We begin with a minibinder of 68 residues that has no well-defined place on its target, an RNA polymerase sigma-70 region 4 domain-containing protein from Actinomycetes. Every structure and every shift in binding here is computed, with nothing measured at the bench.

Here is the target: MELSDDVVRDAAAGDVQATRQVYEALSPRVLGYLRSRGVEDPEGCTSEVFLSLVPRLVGLDGGAAGLRTLAFSIAHARVVDDARRRARRPHVLAYEPEHDDRTSESAEQRAVASVEAERAVRLMQRLGEDQRAVVSLRVVGDLTLEETAQVLGKTVPSVKQLQRRGLERLRELMVAPEVPS

And here is the starting binder: MDFDEIFEEVKDNGSSSFLLLTHLILLAEYDELKDSDDEENSKEKERAPELLQKVKEIFYKRFTGIFI

## Design 1: Tyrosine to aspartate

We make the swap Y60D, in the binder's third helix, and it comes out ahead in the prediction. The binder now settles into place, with D60 forming a salt bridge to target R29. That charge pairing, which tyrosine cannot offer, probably helps locate the helix. This becomes the incumbent, the best design so far and the one we build on.

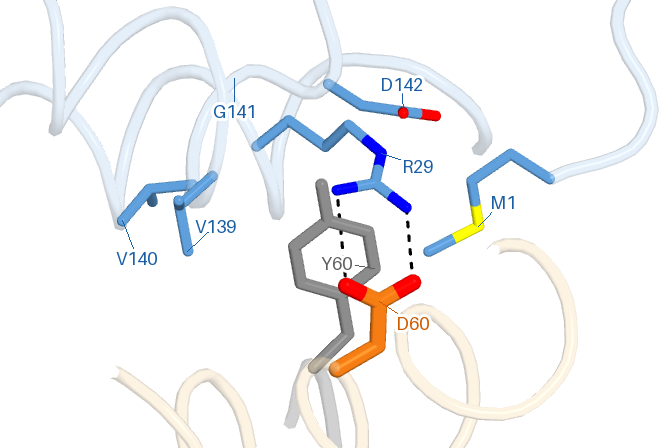
Y60D near target R29, V139 and V140, with the old side chain gray, the new one orange and the target's residues blue. The close-ups each come from a single predicted structure, whose polar contacts are dashed; the text counts only contacts that most of the models share.

## Design 2: Histidine to glutamine

With H23Q, in the second helix, the prediction falls behind. H23 rests against target V139, whereas the glutamine version cannot be placed reliably. Perhaps this interface needs the ring's packing surface. Histidine stays for now.

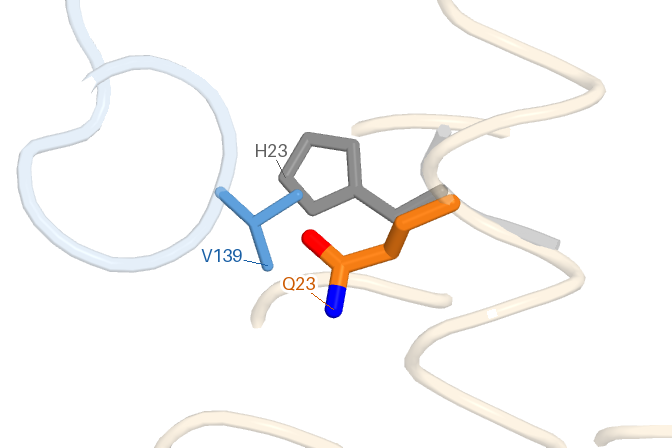
H23Q beside target V139.

## Design 3: Swaps in two helices

Now we combine H23R and L24V in helix 2 with F59G and F63Y in helix 3, and the design comes out far behind in the prediction. In the incumbent, H23, L24 and F59 all meet target V139. L24 also reaches the target's V135, Q163 and L167, and F59 its V140. After the swaps, no clear arrangement survives. Losing a ring to glycine and adding charge beside a greasy patch could both hurt, but we cannot single out a cause.

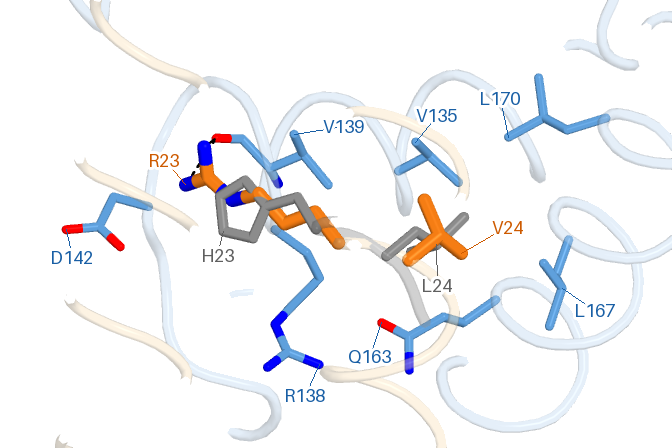
L24V and H23R near target V135, V139 and L167.

## Design 4: Positions 16, 17, 24 and 48

Next come S16V, S17N and L24V in helix 2, plus A48I in helix 3. Together they pull ahead in the prediction. V16 keeps the serine's contact with target E116 and adds A120, while N17 keeps target M174 and adds L123. The smaller V24 retains only target L167, and position 48 makes no lasting contact either way. Binder L21 loses target L167, and binder I66 loses target A117. The wider reach at 16 and 17 may outweigh those losses, though no swap is tested alone. All four carry forward.

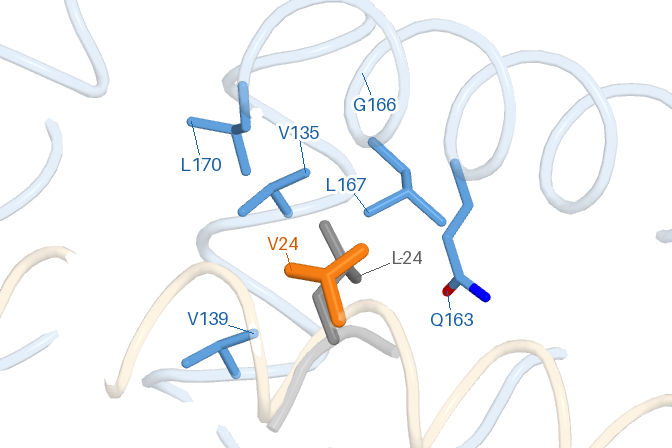
L24V among target V135, V139, Q163 and L167.

## Design 5: Position 23 in a new setting

We try H23Q on this new incumbent, and it comes out ahead in the prediction. Glutamine lies against target V139 just as histidine does, while binder L21 loses touch with target R171. Those contacts don't explain the gain. Notice, though, that the same swap has given opposite results, possibly because its neighbour at 24 is now smaller. We keep Q23.

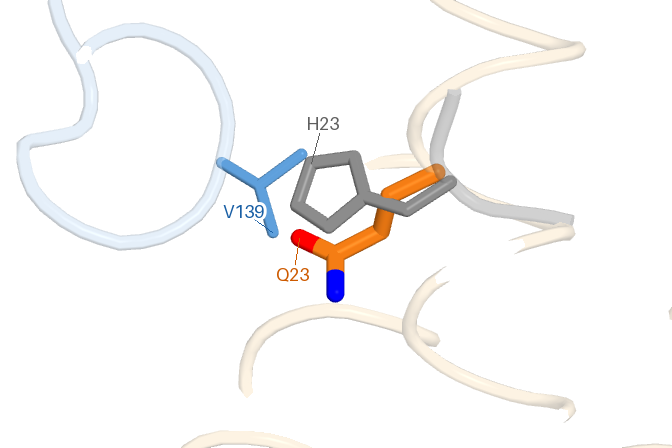
H23Q next to target V139.

## Design 6: An acid and three rings

E32Q in helix 2, with F59M, F63M and F67H in helix 3, lands far behind in the prediction. Beforehand, binder E32 pairs with target K160, F59 covers target V139 and V140, and F63 nestles among target A117, A120, M124 and V140. F67 has no regular partner. Afterwards, the binder's position is uncertain. Glutamine lacks the charge for a salt bridge, and flexible methionines may replace flat rings poorly.

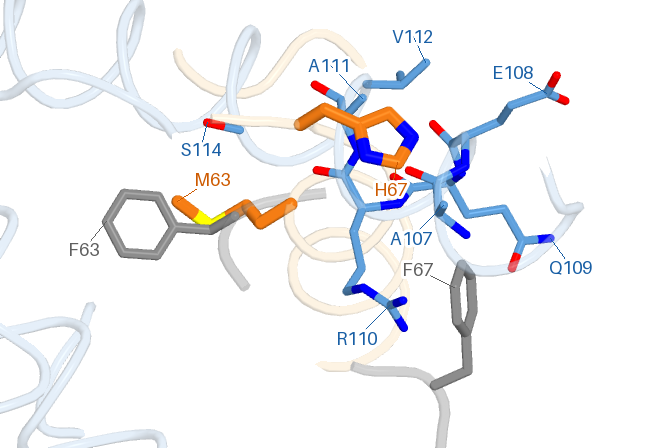
F63M and F67H laid onto the earlier design's pose, with target R110, A111 and S114.

## Design 7: Valine to arginine

V24R alone, in helix 2, puts the prediction far behind. Valine touches target L167; with arginine, the model finds no convincing fit. Since leucine and valine both sit against hydrophobic residues here, the likely trouble is burying a long, charged side chain.

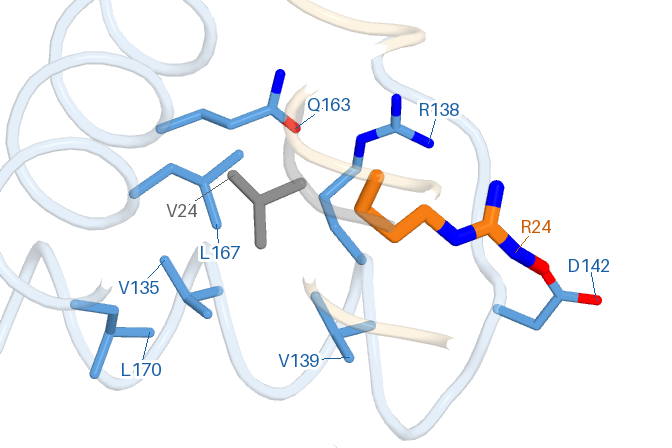
V24R near target V135, R138, V139 and L167.

## Design 8: Positions 27, 28, 59 and 63

Take L27N and A28L in helix 2, add F59E and F63Y in helix 3, and the design trails far behind in the prediction. The incumbent's L27 leans on target R138, and its A28 grazes target Q163 and L167. Its F59 and F63 cover the nonpolar surface around target V140. The variant has no settled placement. A glutamate facing valines is a plausible cost, though any of these swaps could contribute.

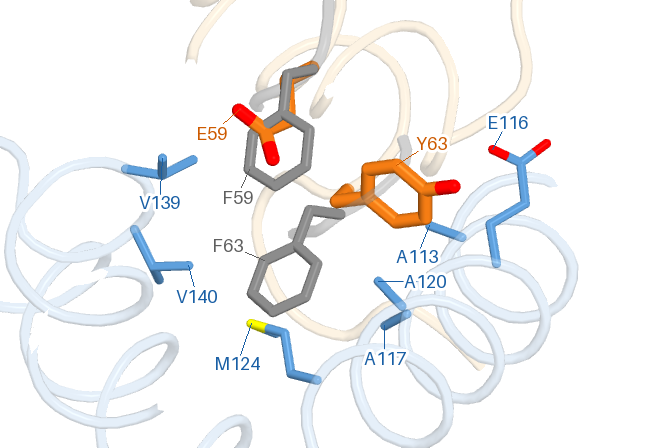
F63Y and F59E overlaid on the earlier design's pose, near target A120, M124, V139 and V140.

## Design 9: Three tryptophans and a leucine

Here L27W in helix 2 joins D60W, T64W and F67L in helix 3, and the result is far behind in the prediction. Yet every new side chain finds a partner. W27 still rests on target R138 and adds a hydrogen bond to its backbone. W60 meets target P28 and R29, W64 meets target G32 where threonine only brushes R35, and L67 picks up target L31.

But the salt bridges to target R29 and K160 are gone, and binder F63 loses target M124. The added bulk apparently cannot repay that, so the incumbent stands.

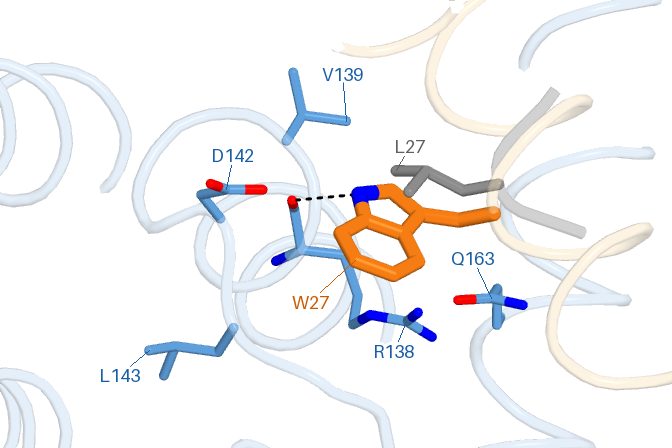
L27W beside target R138, V139 and D142.

## Design 10: Positions 66 and 67

I66T and F67M, near the tip of helix 3, come out about level in the prediction. Threonine gives up isoleucine's contact with target P28, and neither residue at 67 engages the target consistently. That suggests this tip contributes little here. We keep neither swap.

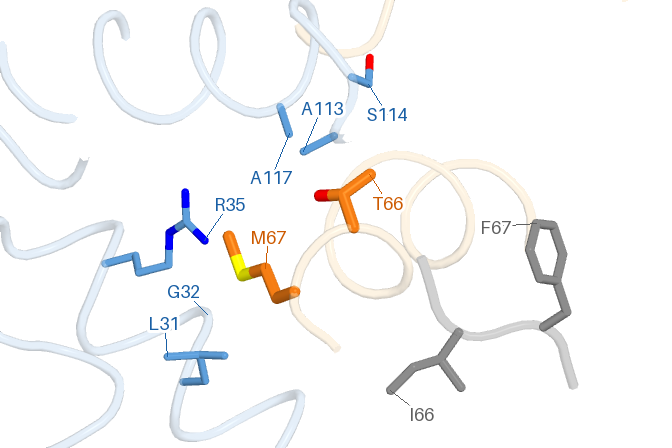
I66T and F67M near target L31, R35 and A113, with the old binder laid onto the new pose.

## Design 11: An amide and an acid

With F18Q and A28D, both in helix 2, the design moves ahead in the prediction. Where alanine only skims target Q163 and L167, D28 presses against R164 and L167 and forms a salt bridge with that arginine. Q18 makes fuller contact with target M174 than phenylalanine does. Further away, binder T64 gains target P28 and R29, binder F67 gains target L31, and binder V16 loses target A120. The new charge pair is a tempting explanation, but the swaps arrive together, and both enter the incumbent.

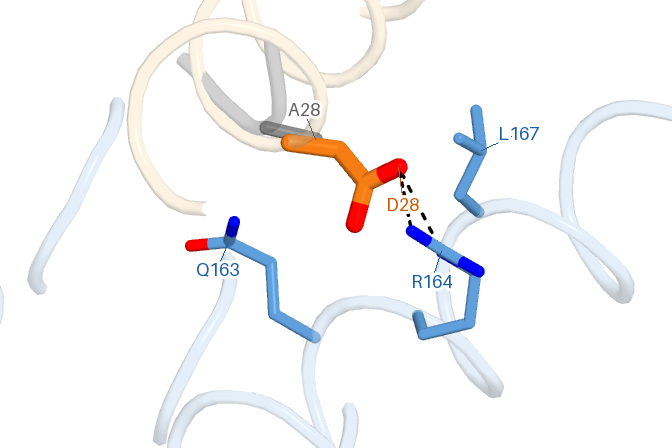
A28D with target Q163, R164 and L167.

## Design 12: Positions 20, 21, 31 and 59

L20S, L21E and D31S in helix 2, together with F59Y in helix 3, drop far behind in the prediction. Consider what they replace. L20 lies on target M124 and V139, L21 on target M174, and F59 on target V139. D31 forms a salt bridge to the target's R138, hydrogen-bonds to its Q163 and touches its L145. The variant no longer docks reliably, probably because it sacrifices both greasy packing and polar pairing.

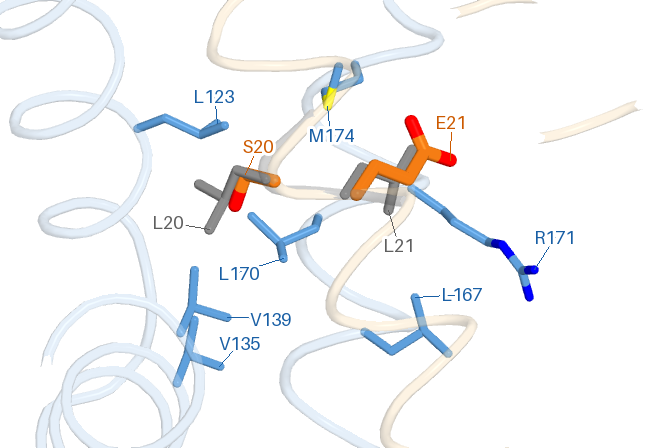
L20S and L21E placed on the earlier design's pose, near target V139, L167 and M174.

## Design 13: Arginine to lysine

For R62K, in helix 3, the prediction is roughly a tie. Lysine preserves the salt bridge to target E116, so either positive side chain seems to serve. Other contacts shuffle: binder V16, for example, gains a backbone hydrogen bond to target E116, while binder Q18 loses target M174. R62 stays.

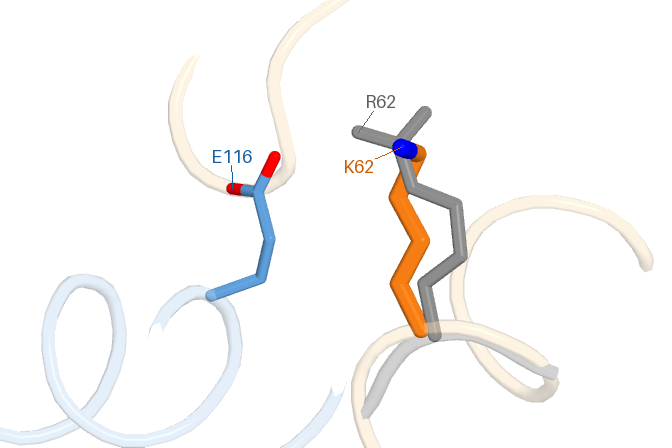
R62K beside target E116.

## Design 14: Rearranging charges

We combine L21K, L27E and D28T in helix 2 with R62A in helix 3, and come out far behind in the prediction. The swaps remove the leucines resting on target M174 and R138, along with the charged partners of target R164 and E116. No dependable pose emerges. You might expect E27 to suit target R138, but any such benefit fails to rescue this combination.

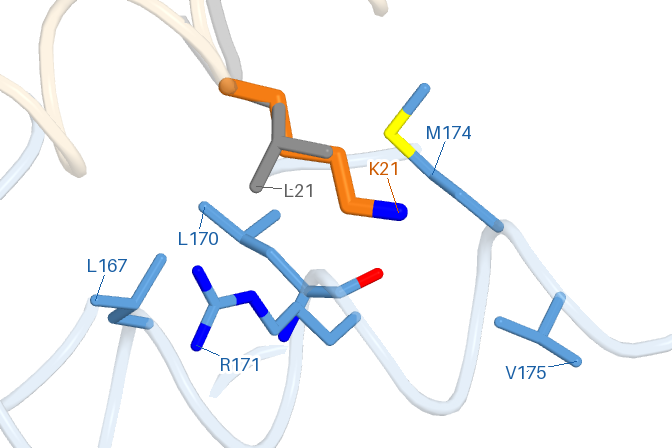
L21K superimposed on the earlier design's pose, near target L167, R171 and M174.

## Design 15: Threonine to leucine

T64L, in helix 3, leaves the prediction essentially unchanged. Leucine sits against target P28 and R29 just as threonine does, so extra hydrophobic surface appears to buy nothing here. We retain T64.

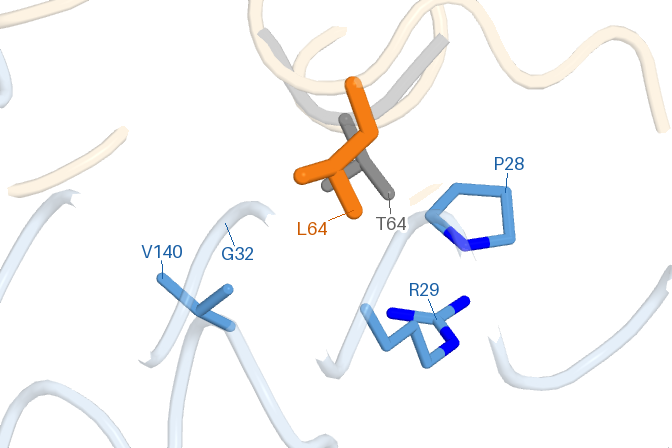
T64L near target P28 and R29.

## What this target wants

The best design overall is Design 11, far ahead of the start in the prediction. It carries S16V, S17N, F18Q, H23Q, L24V, A28D, A48I and Y60D.

Here is its sequence: MDFDEIFEEVKDNGSVNQLLLTQVILLDEYDELKDSDDEENSKEKERIPELLQKVKEIFDKRFTGIFI

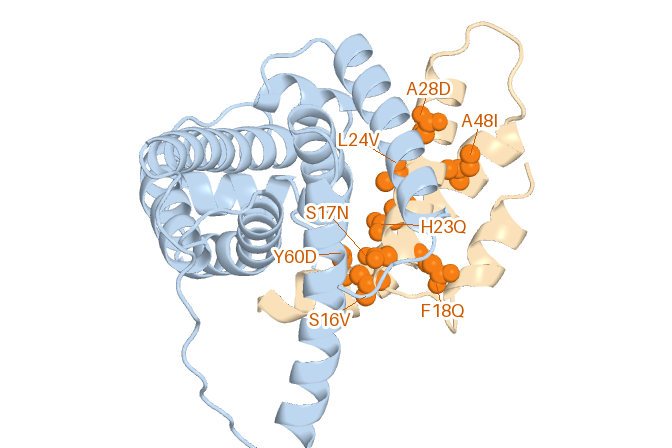
The whole final complex, with the target pale blue, the binder pale orange and side chains that differ from the start as orange spheres.

So what do the predictions favor? First, a hydrophobic centre shared between two helices. Binder L20, L21 and V24 cover target M124, V139, L167, L170 and M174, with binder L27 alongside target R138. The rings of F59 and F63 lie across target V139, V140 and the helix face from A117 to M124.

Second, they favor matching charges around that centre. Binder acids D28, D31, E32 and D60 face target R164, R138, K160 and R29, while binder K34, K56 and R62 face target E146, D142 and E116. Among these, only D60 has its predicted benefit isolated, and lysine does about as well at 62. At 23, the preference between histidine and glutamine depends on the rest of the binder.

Finally, the predictions tolerate modest swaps at 64, 66 and 67. They argue against arginine at 24, and against combinations that strip out the central leucines and phenylalanines or trade salt bridges for bulk.